Minibinder variants against nuclear transport factor 2

The site on nuclear transport factor 2 poses a mixed chemical problem. Its strands present nonpolar tryptophan, valine and leucine side chains, while its loops carry both acids and arginines. A binder has to cover the nonpolar surface without stripping water from charges that it cannot pair.

Target sequence: MSDYASIAKSFVNHYYGTFDNTNTRSSLTSLYRPDSYLVWEGQPSQGPENIMAALSRSELNVVKTQLTTIDPVPISNSGILVVVIGNLFVDHAYDRPLKFSSTFLLQPTPGQAGGYFIEGQIFRLFLD

Starting sequence of the 92-residue minibinder: SEPDGPGDIRFYVRASSFMEALKAFLQLIRAGRAVEGVEDPAERHRLLTASVAEIVEQARREHPIVNVLLEAVVDKDGRIALSARKPISALQ

Here is the predicted structure of the unmutated complex.
């Protein structure tokens, strides 16, 4: 068992478990640094404040995610590139899944043994 | 979600971005829910058709540039099926 694969799986399961609950979603702020970036459906955001604003749109107030595939690849500096495939359900519409792909560029958090931060992130929904 | 029967009405909802498409998707889901308590299928079809037509018209006024289309089909029983389509200009 590679440590990077176990780390990636735990990270993305935690991320989406936290994301799915708007009462806890704001705690995701701590996973981003000032130079972190998110590209959400082609819209770039940089830094924790801008990224969290993108994740807090009213269209995302009631969501559930279901991860189907988690593909980690180790990269330089002990980083991990993770591709995630899953289903997004909006507004309790569990009969109308929206397939998504997400990509995480994870790096070890300086000064926090075993901790990772999101250096970069891409999120794409599949409408067709 | 491909409608083939008489009485099915197909609508296309315009969006200038994916987030606008998601907004329309939510509106359409909620429109379908709003008529679930109506027992008569013909009444359900009439009410849902009116609601979806209004969503389509509002999207048309708000989004003159089309990068995403949502397809909504109201079947003869007053149920809605949703899918996304890429406009020809977006198939690059």
């Amino acid at each position: 068992m590679s440590d990077y694969a176990s780390i990636a799986k735990s990270f993305v399961n935690h991320y989406y478990g936290t994301f799915d609950n708007t009462n806890t979603r704001s705690s995701l702020t701590s996973l981003y640094r000032p130079d972190s970036y998110l590209v959400w459906e082609g819209q770039p955001s940089q830094g924790p404040e801008n990224i969290m604003a993108a994740l807090s749109r009213s269209e995302l107030n009631v969501v559930k995610t279901q991860l189907t595939t988690i593909d980690p690849v180790p990269i330089s500096n002990s980083g991990i590139l993770v591709v995630v495939i899953g289903n997004l359900f909006v507004d309790h519409a569990y009969d109308r899944p929206l397939k998504f792909s997400s990509t995480f560029l994870l790096q070890p958090t300086p000064g926090q043994a075993g901790g990772y931060f999101i250096e970069g992130q891409i999120f794409r929904l599949f409408l067709d | 979600s491909e409608p083939d029967g008489p009485g099915d009405i197909r609508f296309y909802v315009r969006a200038s971005s994916f987030m606008e498409a998601l907004k329309a998707f939510l509106q359409l889901i909620r429109a379908g829910r709003a008529v679930e308590g109506v027992e008569d299928p013909a009444e359900r079809h009439r009410l849902l058709t009116a609601s979806v037509a209004e969503i389509v018209e509002q999207a048309r006024r708000e989004h003159p540039i089309v990068n995403v289309l949502l397809e909504a089909v109201v079947d003869k029983d007053g149920r809605i099926a949703l899918s996304a389509r890429k406009p020809i200009s977006a198939l690059q």

All structures here are computed models, and the effects on binding are predicted from them, not measured. Each mutant is made from, and compared with, the best design so far, called the parent sequence. Mutations are always in the binder.

1. Val68Ile and Ala84Leu enlarge nonpolar side chains in the binder's second and third strands. The starting design has no reliable placement on the target, so neither original residue has known partners. The pair is predicted to be neutral and is not kept. The mutant's placement is also uncertain, suggesting that this added bulk is not enough to define an interface.

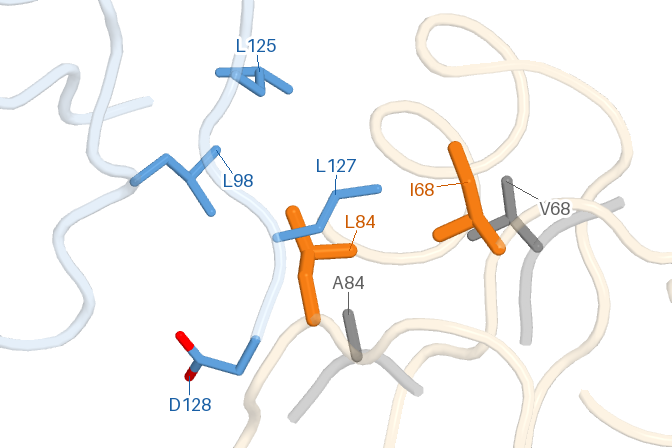
Ala84Leu and Val68Ile are shown with target Leu98, Leu125, Leu127 and Asp128, with old side chains in gray, new ones in orange and target residues in blue. Here and below, any dashes link polar atoms that lie close in one sampled model; the text counts only contacts that most of the models share.

2. Leu26Tyr puts an aromatic ring in the first helix, and Lys86Arg exchanges one positive loop residue for another. Again the old residues have no assignable contacts. These mutations are expected to hurt binding, so the starting design remains the parent sequence. The mutant does not settle into a clear position either, leaving no contacts to explain the decline.

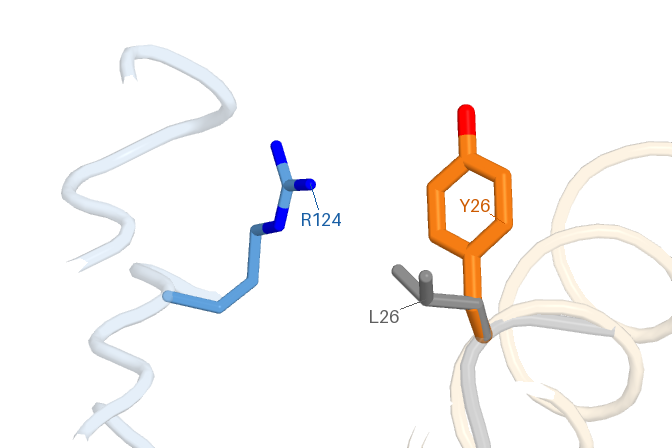
Leu26Tyr is shown with target Arg124, with the old binder laid onto the new pose.

3. Leu26Ile shifts the branch point of a helix side chain, and Ala84Arg adds a long, charged one to the third strand, both at positions with no established partners. Binding is predicted to strengthen, and both mutations are carried forward. The binder now has a defined placement: its Ile26 lies against target Glu59, Val90 and Asp91, and its Arg84 rests on target Leu127 and forms a hydrogen bond with it, backbone to backbone. Anchoring both helix and strand may fix the orientation. Neither mutation can be credited alone, and a backbone bond does not itself require arginine.

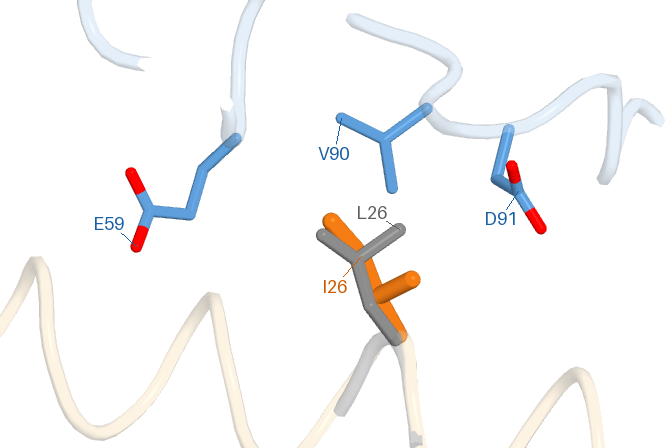
Leu26Ile is shown with target Glu59, Val90 and Asp91.

4. Glu20Asp and Ile26Val each shorten a helix side chain by one carbon. In the parent sequence, Glu20 forms a salt bridge with target Arg57, and Ile26 meets target Glu59, Val90 and Asp91. The combination is predicted to be deleterious and is dropped. Asp20 finds no lasting partner, while Val26 keeps Val90 and Asp91 but loses Glu59. Reduced reach is the likely cause, though either position could be responsible.

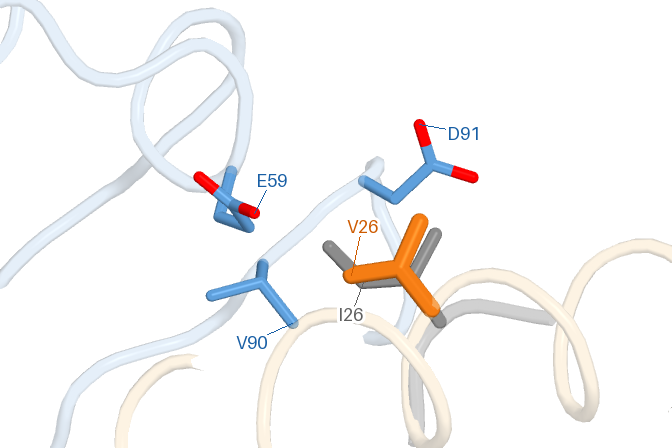
Ile26Val is shown beside target Glu59, Val90 and Asp91.

5. Ile80Asp places an acid at a loop position whose backbone hydrogen-bonds to target Arg96. Little change in binding is expected, and the parent sequence stands. Asp80 only grazes Arg96, the hydrogen bond is gone, and binder Arg30 no longer rests against target Asp91. Any attraction between the new acid and the target arginine may simply offset these losses. Nearby opposite charges do not guarantee a salt bridge.

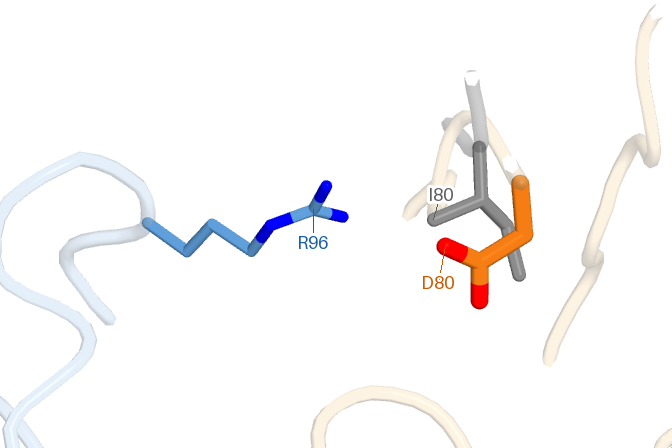
Ile80Asp is shown with target Arg96.

6. Phe18Thr replaces a helix ring that contacts target Glu41, Leu125 and Leu127, and Ala81Asp changes a strand residue that brushes target Arg96. Together they are expected to help, and this mutant becomes the parent sequence. Thr18 keeps the ring's partners and adds a hydrogen bond to Glu41, whereas Asp81 has no persistent contact. Elsewhere, binder Met19 trades target Glu59 for Glu41, and binder Arg85 takes over from Arg84 in lying against Leu127. Threonine, with both a methyl and a hydroxyl, plausibly suits this boundary between leucines and an acid, but its effect is not separated from that of Asp81.

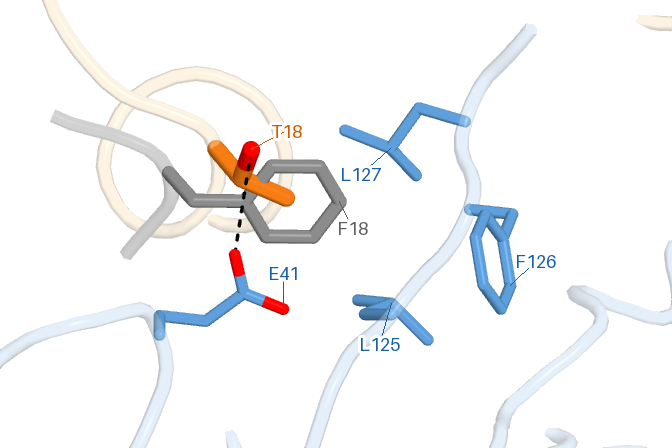
Phe18Thr is shown among target Glu41, Leu125, Phe126 and Leu127.

7. Met19Val shortens a helix residue touching target Trp40, Glu41 and Arg57, while Ile80Phe adds a ring where the binder's backbone bonds to target Arg96. The prediction is weaker binding, and neither is retained. Phe80 preserves the backbone bond, but Val19 no longer reaches Arg57, and binder Ile29 loses its contact with Arg96. Valine is shorter than methionine and less favorable in a helix, which may account for the cost, although the phenylalanine could contribute.

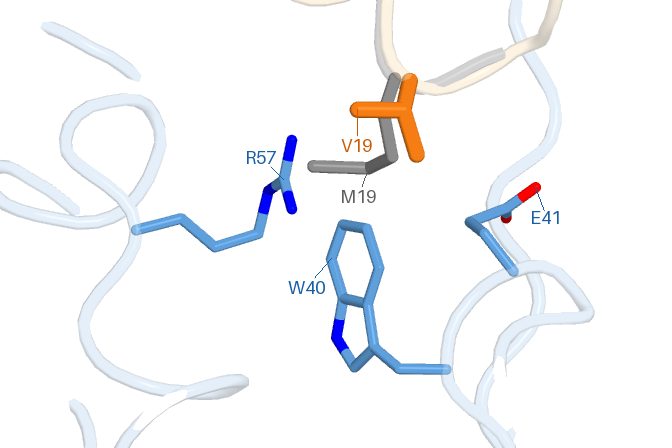
Met19Val is shown with target Trp40, Glu41 and Arg57.

8. Lys23Arg keeps the positive charge of a helix residue that lies against target Glu59. The exchange is predicted to be neutral, so lysine stays. Arg23 maintains the contact and forms a salt bridge with Glu59, but it also comes close to target Arg57. Attraction and repulsion probably cancel where the target holds opposite charges so near each other.

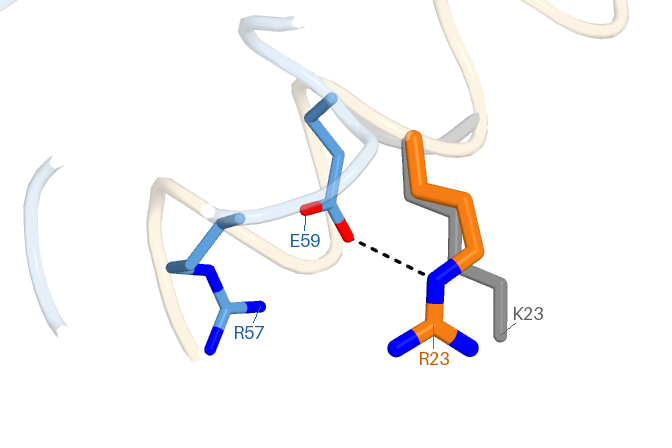
Lys23Arg is shown with target Arg57 and Glu59.

9. Ile29Thr makes a helix residue smaller and more polar where it covers target Ala93 and Arg96. It comes with Pro87Thr, at a loop position in faint contact with target Asp128. This mutant is expected to hurt binding and is set aside. Thr87 gains closer contact and a hydrogen bond with Asp128, but Thr29 only skims Ala93 and Arg96. The lost nonpolar packing seems to outweigh a new polar bond, which must compete with water. Removing proline may also loosen the loop.

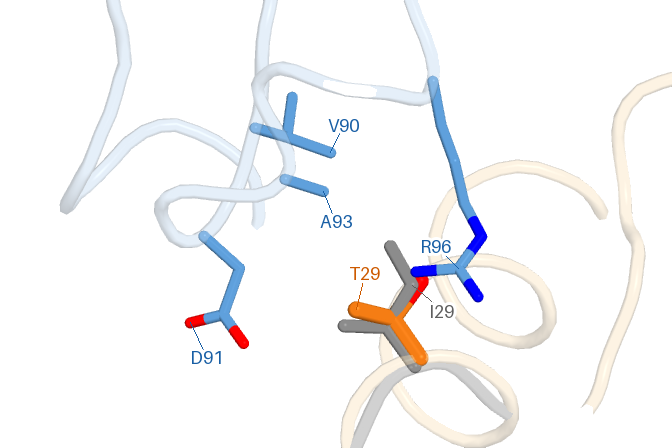
Ile29Thr is shown with target Val90, Asp91, Ala93 and Arg96.

10. Ile80Val and Leu82Lys alter neighbors of target Arg96, which bonds to the backbone of Ile80 and lies against Leu82. The pair is predicted to be strongly deleterious, and the parent sequence is unchanged. The mutant cannot be placed reliably, so its contacts are unknown. Repulsion between the new lysine and Arg96 is a reasonable explanation, but the valine is not tested separately.

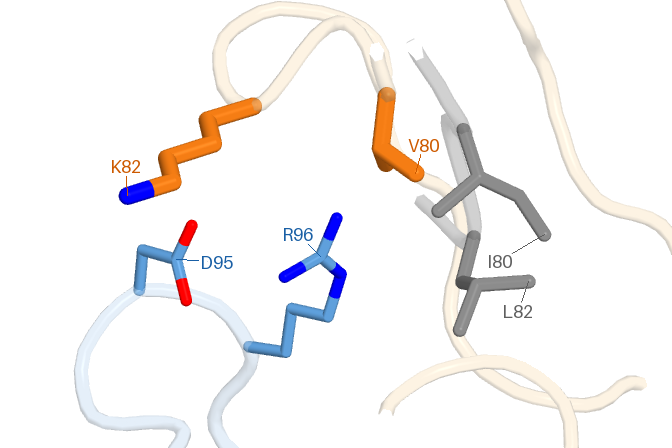
Leu82Lys and Ile80Val are shown with target Asp95 and Arg96, with the mutant laid onto the earlier design's pose.

11. Arg33His replaces a helix residue that holds target Asp91 through both a salt bridge and a hydrogen bond to its backbone. This single mutation is predicted to weaken binding greatly and is rejected. His33 makes no sustained contact with the target, and a new contact between binder Phe25 and target Leu127 does not compensate. Histidine is shorter and mostly uncharged at neutral pH, so it probably lacks both the reach and the charge that Asp91 calls for.

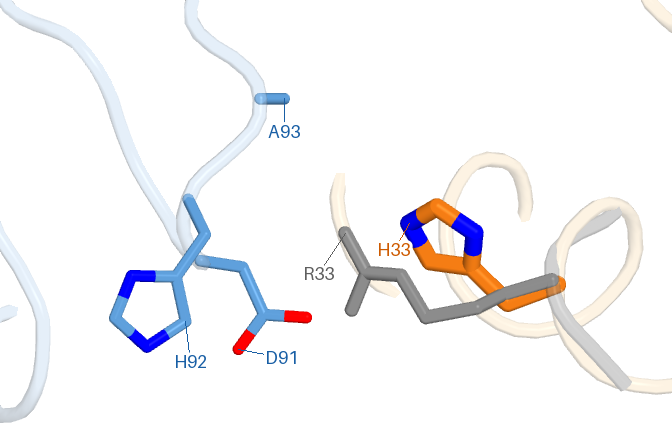
Arg33His is shown with target Asp91, His92 and Ala93.

12. Lys23Thr and Ile29Thr put threonines in the helix, where the lysine contacts target Glu59 and the isoleucine contacts target Ala93 and Arg96. The predicted effect is deleterious, and both original residues stay. Thr23 hydrogen-bonds to Glu59, while Thr29 makes only glancing contact with target Asp91 and Ala93. As in mutant 9, a new hydrogen bond accompanies looser packing at position 29. The repetition points toward Ile29Thr as a liability, though it never appears alone.

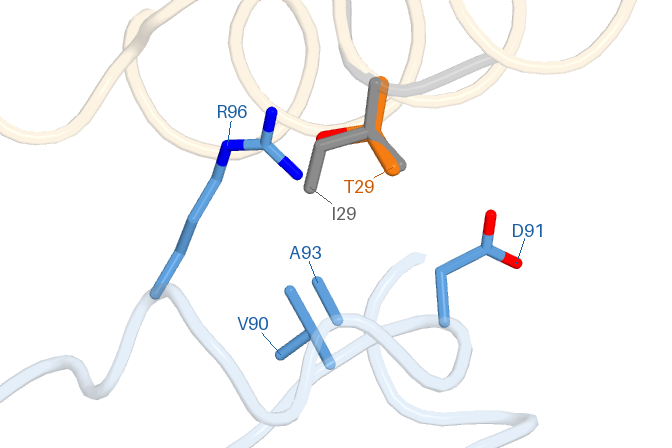
Ile29Thr in this mutant is shown beside target Val90, Asp91, Ala93 and Arg96.

13. Leu22Met substitutes an unbranched nonpolar chain for a helix leucine seated against target Glu59, Val90 and Leu125. It is expected to hurt substantially, so leucine is retained. Met22 keeps only Leu125, and binder Met19 loses its contact with target Glu41. Leucine's forked end apparently spans surfaces that the more flexible methionine cannot cover at once. Similar size and hydrophobicity do not make the two interchangeable here.

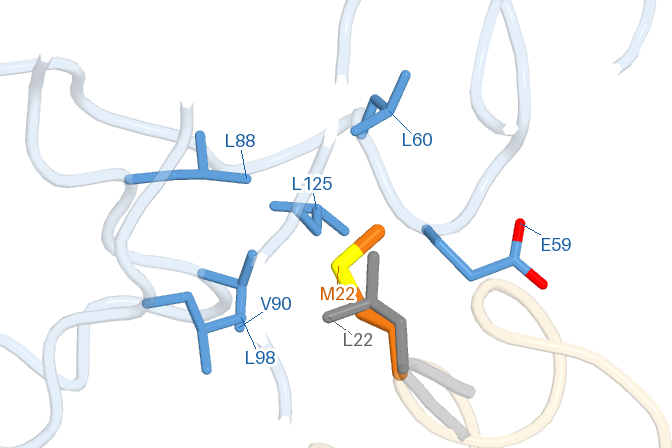
Leu22Met is shown among target Glu59, Leu60, Leu88, Val90, Leu98 and Leu125.

14. Arg33Gln removes the charge from the residue that pairs with target Asp91 and bonds to its backbone. Leu70Phe enlarges a second-strand residue in light contact with target Leu127. Much weaker binding is predicted, and the mutant is discarded. It has no dependable placement from which to read contacts. Losing the arginine could be sufficient, given mutant 11, but a penalty from the phenylalanine cannot be excluded.

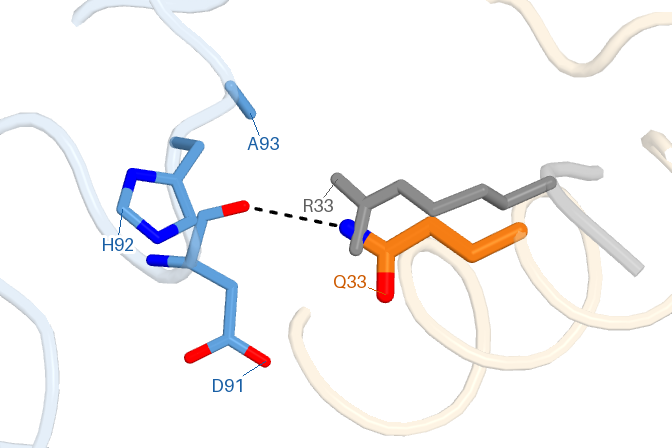
Arg33Gln is shown with target Asp91, His92 and Ala93.

15. Lys23Glu reverses the charge of the residue touching target Glu59, and Leu82Arg adds charge to the one touching target Arg96. These mutations are predicted to be highly deleterious and are not adopted. The binder again lacks a well-defined position. Each mutation would put like charges together in the parent sequence's arrangement, so repulsion at either spot is plausible. Mutant 10 also has a positive residue at position 82 and fares similarly, but neither case isolates it.

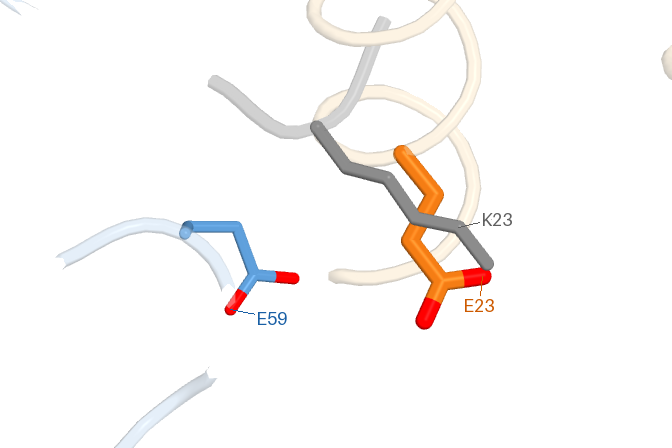
Lys23Glu is shown with target Glu59, with the mutant laid onto the earlier design's pose.

16. Ser83Ile puts a branched nonpolar residue in the third strand, where serine has no regular contact with the target. It is predicted to strengthen binding greatly and is carried forward. Ile83 itself only brushes target Arg96, so its direct contact does not explain the gain. Around it, binder Leu70 settles against target Leu127, the backbone of binder Arg85 hydrogen-bonds to that of Leu127, and binder Ile80 replaces Leu82 in lying against Arg96. Isoleucine favors strand conformations and may act indirectly, holding this part of the binder in a shape that fits the target better.

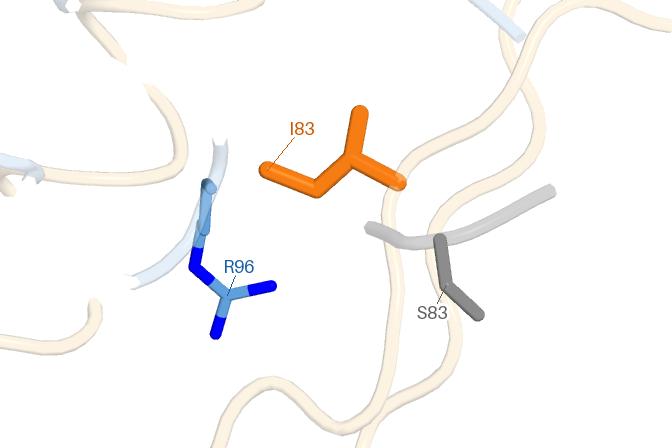
Ser83Ile is shown with target Arg96, with the old binder laid onto the new pose.

The best design in the series is mutant 16, which carries Phe18Thr, Leu26Ile, Ala81Asp, Ser83Ile and Ala84Arg. It is predicted to bind far better than the starting design, and its interface is modelled with confidence.

Final sequence: SEPDGPGDIRFYVRASSTMEALKAFIQLIRAGRAVEGVEDPAERHRLLTASVAEIVEQARREHPIVNVLLEAVVDKDGRIDLIRRKPISALQ

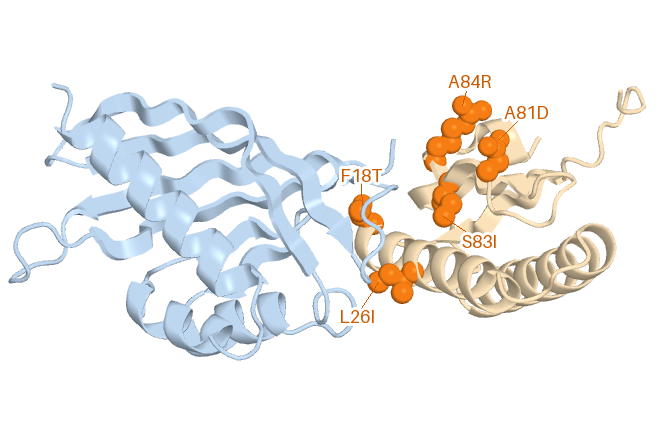
The whole final complex is shown with the target in pale blue, the binder in pale orange and the side chains that differ from the start as orange spheres.

The predictions favor a binder whose first helix carries most of the interface with closely fitted nonpolar side chains. Binder Leu22 spans target Glu59, Val90 and Leu125, and its shape has direct support from a single mutation. Binder Ile26 beside target Val90, Ile29 over target Ala93 and Arg96, and Met19 against target Trp40 and Arg57 are supported by paired mutations. Binder Phe25 covers target Val90, Arg96 and Leu98, but is never varied.

Around this surface, the models favor polar groups that can reach the target's acids. The clearest case is binder Arg33 on target Asp91, joined by a salt bridge from the untested binder Arg30. Threonine at binder position 18 appears to suit target Glu41, and lysine or arginine serves about equally at position 23 beside target Glu59. Outside the helix, the favored arrangement has isoleucine at binder position 83, binder Leu70 against target Leu127, and backbone hydrogen bonds from binder Ile80 and Arg85 to target Arg96 and Leu127, respectively.

The predictions argue most directly against histidine at binder position 33 and methionine at 22. With less certainty, because the mutations come in pairs, they disfavor shorter side chains at 19, 20, 26 and 29, tyrosine at 26, glutamine at 33, an acid at 23 and a positive charge at 82. An extra hydrogen bond or salt bridge is not expected to help when it comes with poorer helix packing or a like charge nearby.